A binder to this site has to grip a helix whose exposed face is mostly charged. Glutamates and lysines are well hydrated and flexible, so pairing with them may gain little over leaving them in water, and the nonpolar surface on offer is largely the carbon stems of those same side chains. The target is PurS, a subunit of phosphoribosylformylglycinamidine synthase from Pyrodictiaceae, and the binder is a nanobody. All structures and effects on binding described here come from computation, not experiment.

Target sequence: MPRHRVLVIVTYKPSARDPEGETLAAELRRLGYTWVQGIRAGKAFIVEVEAETREEAEKLVKEMAHETRLFNPAVHTLLVIPLA

Starting nanobody: QVQLVEYGGGSVQAGGYLRLSCVASGSINDFLRMGWYRQAPGKERELVASISFSGRTNYADSVKGRFTISRDNAKNTVYLQMNSLKPEDTAVYYCAATSFDDDEKLYWGQGTQVTVSS

Co-folded model of the target and the binder:
């Protein structure tokens, strides 16, 4: 079966506090980047998976993320992007 | 709109078997997890069995070894094979699904009655 690379990005939901993003945005604004309105910090994973199609690979990775506590859906949002 | 329709309910004597089917209006490949819940009179709805997109299964302790959940992508259907039925399995059985797009929303079928007599 073909191998696929899938990027998984985990960030806090808009309604949740993101102290790392808040701190970085404040520091950047203090340094003069005052057009920065906000920053969302998070984690990224590049997952290699065997699947017949990119769509299947994306779905397998989404399932794994939900079922293994890779993220907490109560406070995080997940973005899954198939790579080449 | 997602629609789930259950088939295969009915009456059977204890020790018998039934197979329930759940047919989705869209592709079952769009669901993260599908499964069966049941509700007996005066009781809360409880999970019976579920199956994920990749085929990983979970079962309630009360049905392990007797019930088998499966999926058939070609027929767009999820099945529940119920063997060694007991009177305590009597309930309305509901198909349920969680989509990849909104994992906080649970879609429900209308339910099918299963009655197991002594």
């Amino acid at each position: 079966m073909p191998r696929h690379r899938v990027l998984v990005i985990v960030t806090y939901k808009p309604s949740a506090r993101d102290p790392e993003g808040e701190t970085l945005a404040a520091e950047l604004r203090r340094l003069g980047y005052t057009w920065v309105q906000g920053i969302r910090a998070g984690k990224a994973f590049i997952v290699e998976v065997e699947a017949e199609t990119r769509e299947e690979a994306e779905k397998l990775v989404k399932e794994m993320a939900h079922e293994t506590r890779l993220f907490n859906p109560a406070v995080h949002t997940l973005l899954v992007i198939p790579l080449a | 709109q997602v629609q789930l329709v259950e088939y295969g309910g009915g009456s059977v004597q204890a020790g018998g078997y039934l197979r329930l089917s759940c047919v989705a209006s869209g592709s079952i490949n769009d669901f993260l997890r599908m499964g069966w819940y049941r509700q007996a009179p005066g009781k809360e709805r409880e999970l019976v069995a579920s199956i994920s997109f990749s085929g990983r299964t979970n079962y309630a302790d009360s049905v392990k070894g007797r019930f088998t959940i499966s999926r058939d992508n070609a027929k767009n259907t999820v099945y529940l094979q119920m063997n060694s039925l007991k009177p305590e399995d009597t309930a309305v059985y509901y198909c349920a699904a969680t989509s990849f797009d909104d994992d906080e929303k649970l879609y429900w079928g209308q339910g099918t009655q299963v009655t197991v007599s002594s």

Numbering runs sequentially along each chain, with no antibody scheme. Changes are always in the binder, and each step is compared with the parent sequence, the best design so far.

At the start, the binder's CDR1 and CDR2 loops meet the target helix from E56 to E67, with binder D30 paired to target K59. CDR3 reaches target K59, K62 and H66, and its E104 forms a salt bridge with K13 in a target loop.

Step 1 is F100S, in CDR3, where the phenylalanine lies against target K59 and K62. Predicted binding is weaker, and the parent sequence stays. The serine hydrogen-bonds to K62, and binder D30 and L32 also reach that lysine, but position 100 loses K59 and binder D103 loses its hydrogen bond to target H66. In this pose, the new contacts apparently do not repay the loss of a ring against the lysine stems.

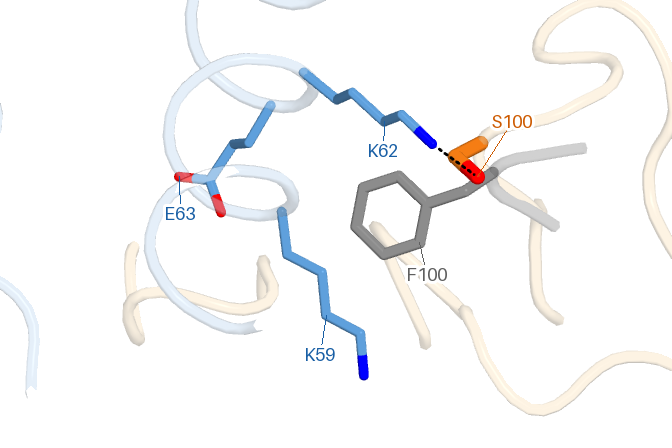
F100S is shown with target K59, K62 and E63, the old side chain in gray, the new one in orange and target residues in blue. In every panel, a dashed line is a polar contact in that particular model; the discussion ignores those that don't recur across predictions.

Step 2 combines R56W, F100Q and D103T. R56 in CDR2 forms a salt bridge with target E67, F100 covers the two lysines, and D103 hydrogen-bonds to target H66. The set is expected to reduce affinity sharply and is dropped. No reliable binding arrangement emerges, so there are no new contacts to inspect and no way to divide the blame.

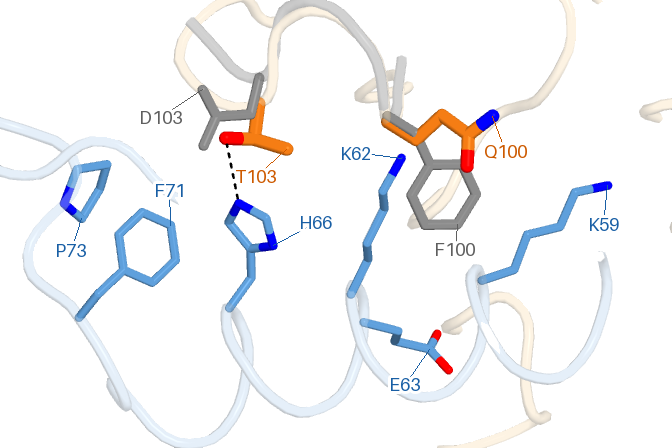
F100Q and D103T appear with target K59, K62, E63, H66, F71 and P73.

In step 3, R33F and S54G accompany F100S. R33 in CDR1 also pairs with target E67, while S54 in CDR2 hydrogen-bonds to target E63 through both side chain and backbone. Predicted binding is far weaker, with no dependable placement of the binder, and the changes are discarded. The damage exceeds that of F100S alone, which suggests that the arginine's charge, the serine's hydroxyl or both matter.

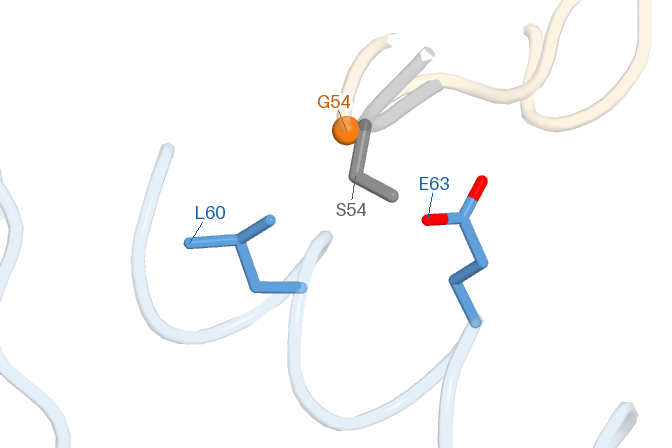
S54G is drawn beside target L60 and E63.

Step 4 makes S99A and D102S at CDR3 positions with no persistent target contact. Expected affinity is essentially unchanged, and neither is kept. The new residues also stay clear of the target, although binder D103 lets go of target H66 and binder E104 of target K13. Those links may contribute little here.

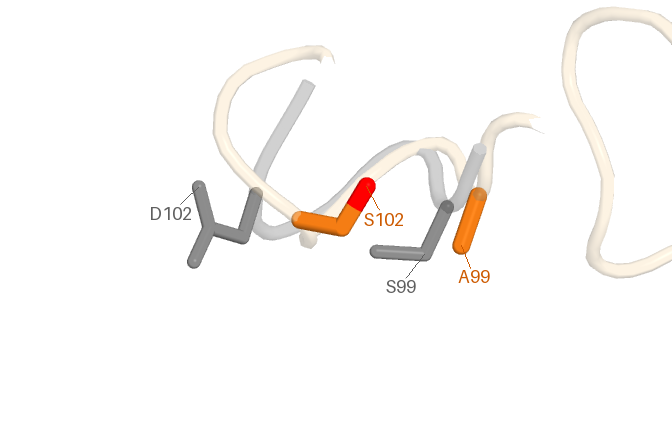
S99A and D102S are shown, with no target residue near enough to draw.

Step 5 brings F31Y, S52T and L106I. Of the old residues, only S52 in CDR2 steadily touches the target, resting against E63 and hydrogen-bonding to it. Predicted binding stays about level, so the parent sequence stands. Threonine preserves the hydrogen bond and also touches target E67, while the other two remain away from the interface. Keeping the hydroxyl probably explains the tolerance.

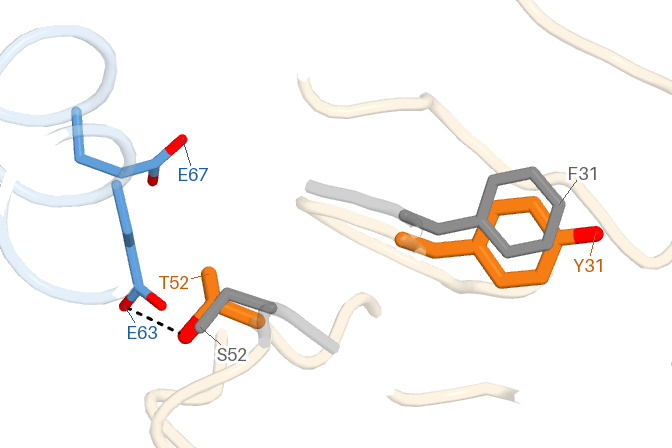
S52T and F31Y appear with target E63 and E67.

Step 6 pairs N29R with F53S. N29 in CDR1 makes a backbone hydrogen bond to target K59. F53 in CDR2 nestles among target E56, K59 and L60, its backbone bonded to E63. The pair is predicted to destabilize the complex severely and is rejected. The binder cannot be placed with confidence. Serine would leave the leucine and neighboring stems uncovered, and arginine might repel K59, but the two effects cannot be separated.

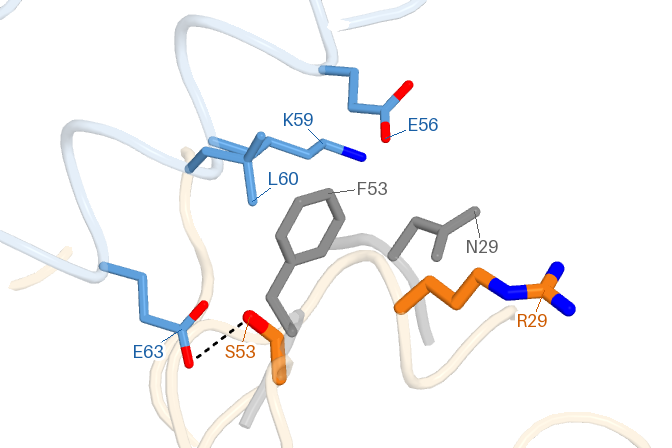
F53S and N29R are shown with target E56, K59, L60 and E63.

Step 7, R56L, replaces one of the arginines paired with target E67. It has little effect on predicted affinity and is not adopted. The leucine only grazes target E63, and the salt bridge is gone. That bridge seems dispensable, perhaps because binder R33 is available to serve the same glutamate.

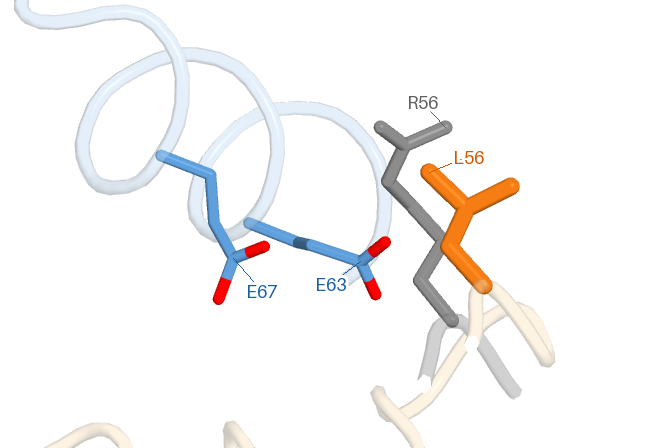
R56L is drawn with target E63 and E67.

Step 8 joins L32Y to F100S and D102S. L32 in CDR1 rests on target E63 and H66, F100 lies on target K59 and K62, and D102 has no lasting contact. The combination is expected to enhance affinity and becomes the parent sequence.

The binder shifts its pose. Y32 spans target E63, H66 and E67, S100 touches K62 and makes a backbone hydrogen bond to H66, and S102 meets T77 on a target strand. Binder D101 (through its backbone) and E104 also hydrogen-bond to H66, while binder D103 releases that histidine and N29 loses its bond to K59. Plausibly, the ring at 32 covers more helix while the small serine lets the CDR3 backbone approach. No single change earns the credit, but F100S, unfavorable alone, shows how much context can matter.

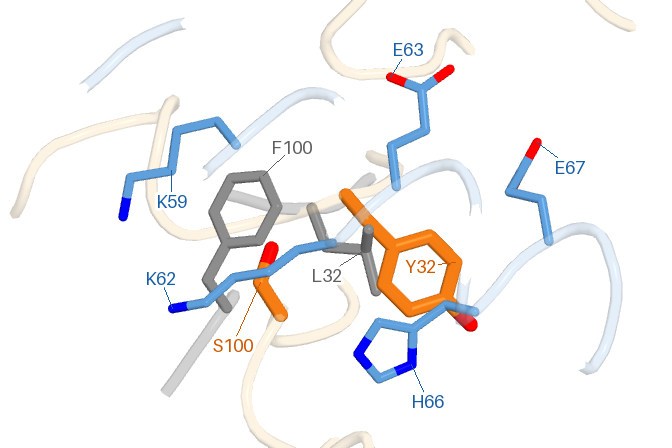
L32Y and F100S appear with target K59, K62, E63, H66 and E67.

Step 9 is N29Y, at a position that now has no steady hold on the target. The change is expected to reduce affinity and is left behind. Tyrosine makes no lasting contact either, so the contacts do not explain the loss.

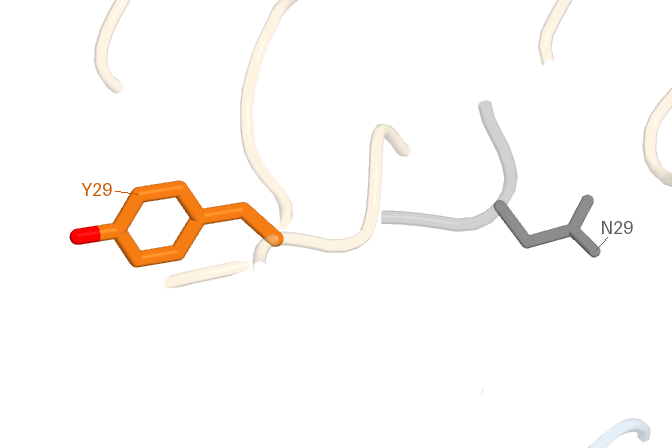
N29Y is shown with the old binder laid onto the new pose and no target residue close enough to draw.

Step 10 makes F53V alone, replacing the ring seated among target E56, K59 and L60. Predicted binding is much weaker, and F53 stays. The variant has no trustworthy docked position. Valine is nonpolar but short and branched near the backbone, so this patch probably needs the reach and flat face of a ring as well as hydrophobicity.

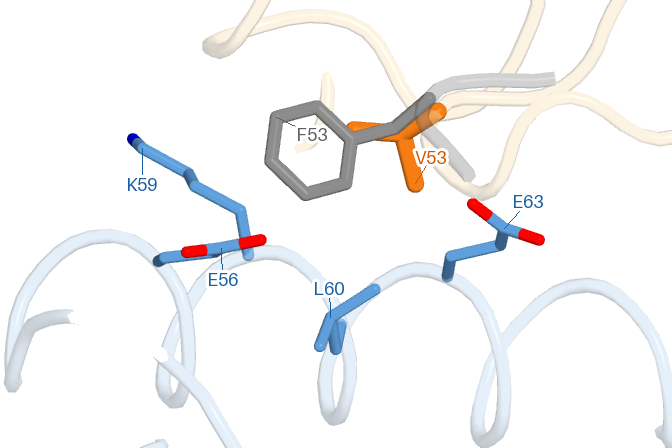
F53V is shown with target E56, K59, L60 and E63, the variant laid onto the earlier design's pose.

Step 11 combines S54F, at a serine hydrogen-bonded to target E63, with S102T, at the serine touching target T77. Together they are predicted to destabilize the complex greatly, and both are dropped. No convincing complex results. Phenylalanine, like the earlier glycine, lacks a hydroxyl for E63, and it may crowd the helix too, though S102T could share responsibility.

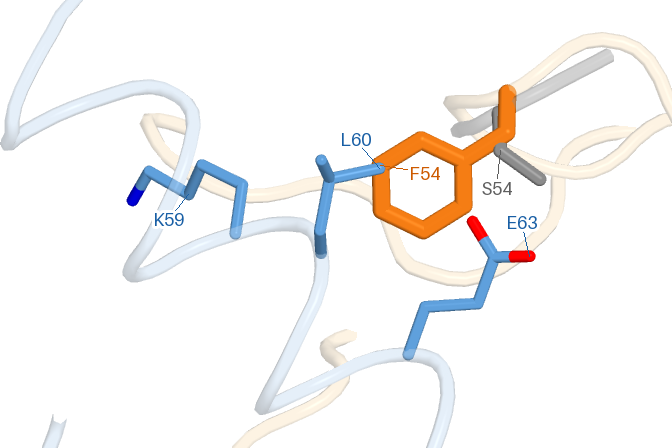
S54F is shown with target K59, L60 and E63, the variant laid onto the earlier design's pose.

Step 12 makes N29S, F53L and S102E. N29 is off the target, F53 covers the patch around target L60, and S102 lies against target T77. Expected affinity falls steeply, leaving the parent sequence in place. The binding geometry is too uncertain to read. Given the valine result, losing the ring is the leading suspect, although the glutamate at 102 may also hurt.

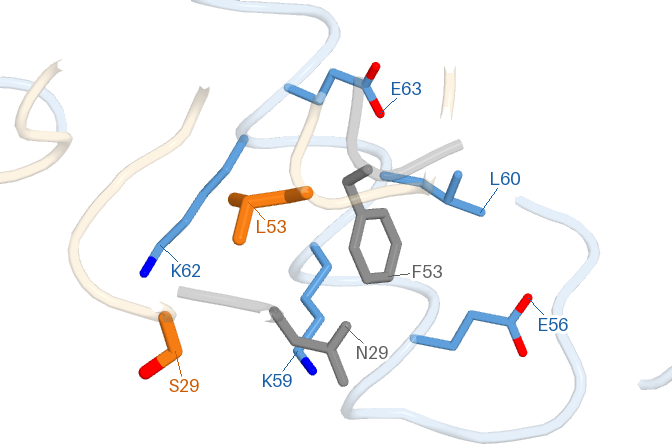
F53L and N29S appear with target E56, K59, L60, K62 and E63.

In step 13, N29S comes with E104G. N29 has no stable contact, whereas E104 in CDR3 now hydrogen-bonds to target H66, touches P73 and forms a salt bridge with R69. Predicted binding is stronger, and both changes are carried forward. S29 stays off the target and G104 merely brushes H66, so the contacts do not account for the gain. Glycine might relax the loop or spare the cost of dehydrating a carboxylate, but its effect is not separated from that of N29S.

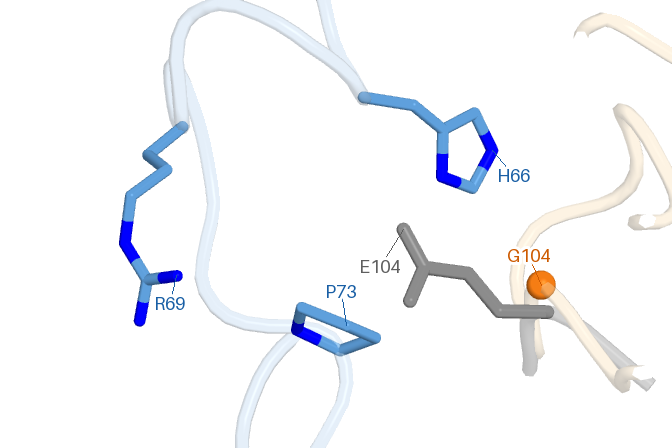
E104G is drawn with target H66, R69 and P73.

Step 14 is T98R, at a CDR3 position with no regular target contact. It is predicted to stabilize the complex and joins the parent sequence. The arginine does not engage the target steadily either. Any explanation is therefore indirect, such as support for the loop's shape or a better charge balance beside an acidic helix.

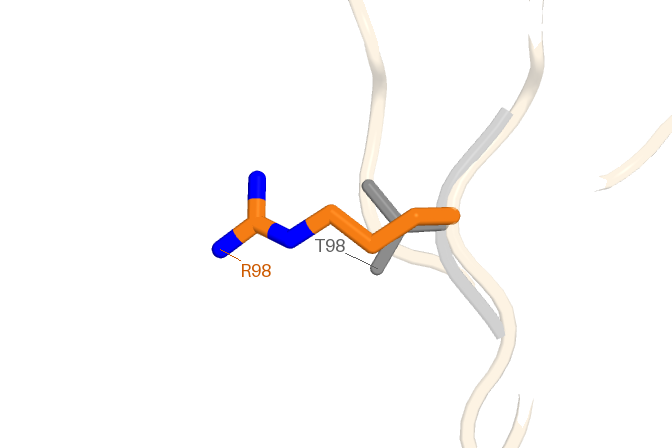
T98R is shown, with no target residue within drawing range.

Step 15 introduces R33F, F53S and S100L. R33 pairs with target E67, F53 sits by target L60, and S100 touches target K62 while its backbone bonds to H66. The trio is expected to reduce affinity drastically and is set aside. No credible pose is found. Losing F53 could be enough, so this says little about the other two positions.

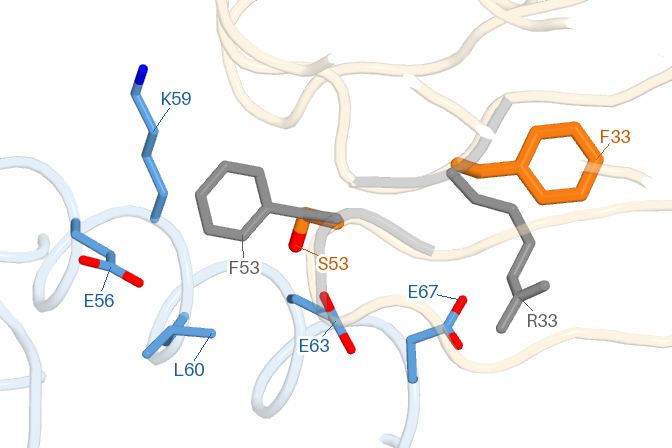
F53S and R33F are shown with target E56, K59, L60, E63 and E67, the variant laid onto the earlier design's pose.

Step 16 couples Y32F with F53R. Y32 lies across target E63, H66 and E67, and F53 among target E56, K59 and L60. Predicted binding is far weaker, and neither change is retained. The binder's position is again unresolved. Arginine could in principle pair with E56, but it would put a positive charge beside K59 and likely cover L60 poorly.

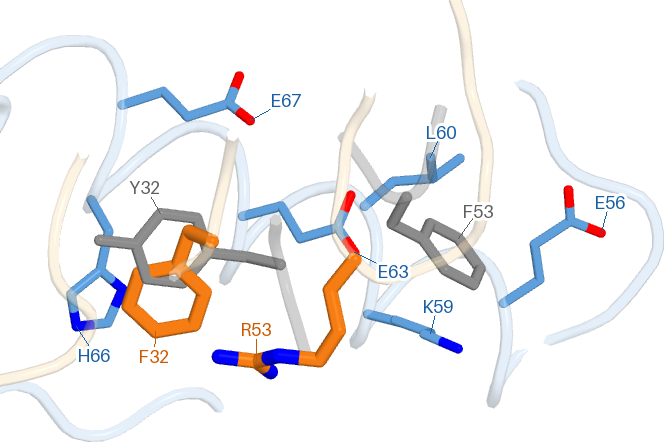
Y32F and F53R appear with target E56, K59, L60, E63, H66 and E67.

Step 17 takes Y32F with D103E. The tyrosine covers the same stretch of helix, and D103 by now forms a salt bridge with target K13. Predicted affinity hardly moves, and the parent sequence remains. F32 touches the same target residues, and E103 keeps the bridge. The tyrosine hydroxyl thus seems unnecessary, which points to F53R as the main cause of the previous step's loss.

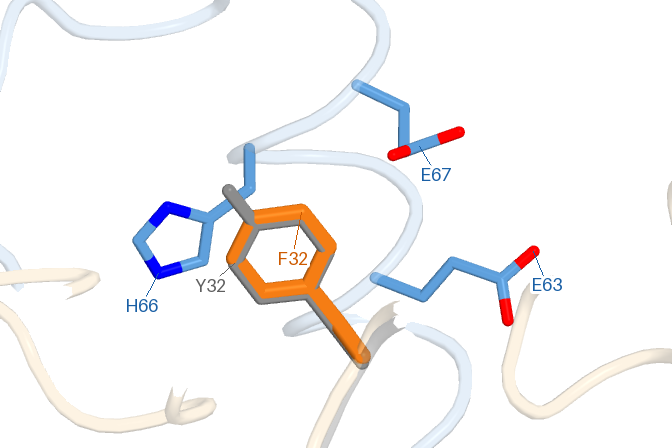
Y32F is drawn with target E63, H66 and E67.

The best design overall is the one from step 14, carrying N29S, L32Y, T98R, F100S, D102S and E104G. Its predicted binding is far stronger than that of the starting nanobody, though confidence in the modelled interface is only moderate. In that model, binder S102 lies against target L78 and hydrogen-bonds to its backbone.

Final sequence: QVQLVEYGGGSVQAGGYLRLSCVASGSISDFYRMGWYRQAPGKERELVASISFSGRTNYADSVKGRFTISRDNAKNTVYLQMNSLKPEDTAVYYCAARSSDSDGKLYWGQGTQVTVSS

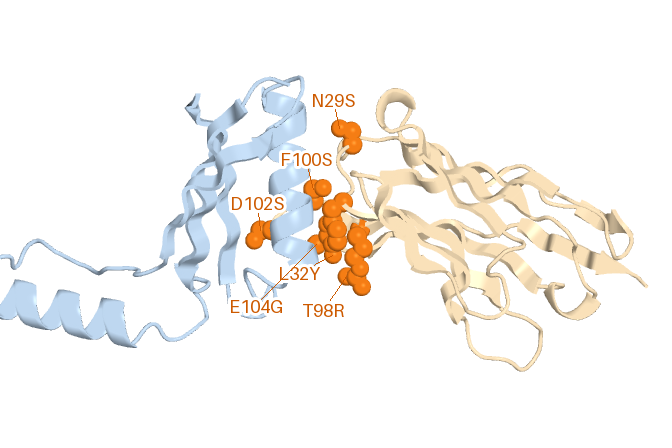
The whole final complex is shown with the target in pale blue, the binder in pale orange and side chains that differ from the start as orange spheres.

For this target, the predictions favor two rings laid along the helix. The clearest preference is phenylalanine at binder position 53, against target E56, K59 and L60. The other is tyrosine or phenylalanine at 32, across target E63, H66 and E67. Between them, small hydroxyl side chains at 52 and 54 suit target E63. In CDR3, the favored combination has serines at 100 and 102, with backbone hydrogen bonds from 100 and 101 to target H66 and contact from 102 to the target strand. Around these, binder D30 pairs with target K59, R33 with target E67, and either acid at 103 with target K13. Binder S29, R98 and G104 belong to the favored design for reasons the contacts leave open.

The predictions argue against a smaller or charged residue at 53, tyrosine at 29, and serine at 100 without its accompanying changes. Replacing R33 or S54 looks risky, though neither is tested alone. Salt bridges should not be preserved for their own sake, since the one from binder R56 goes at little predicted cost and the one from binder E104 goes in a step that strengthens predicted binding.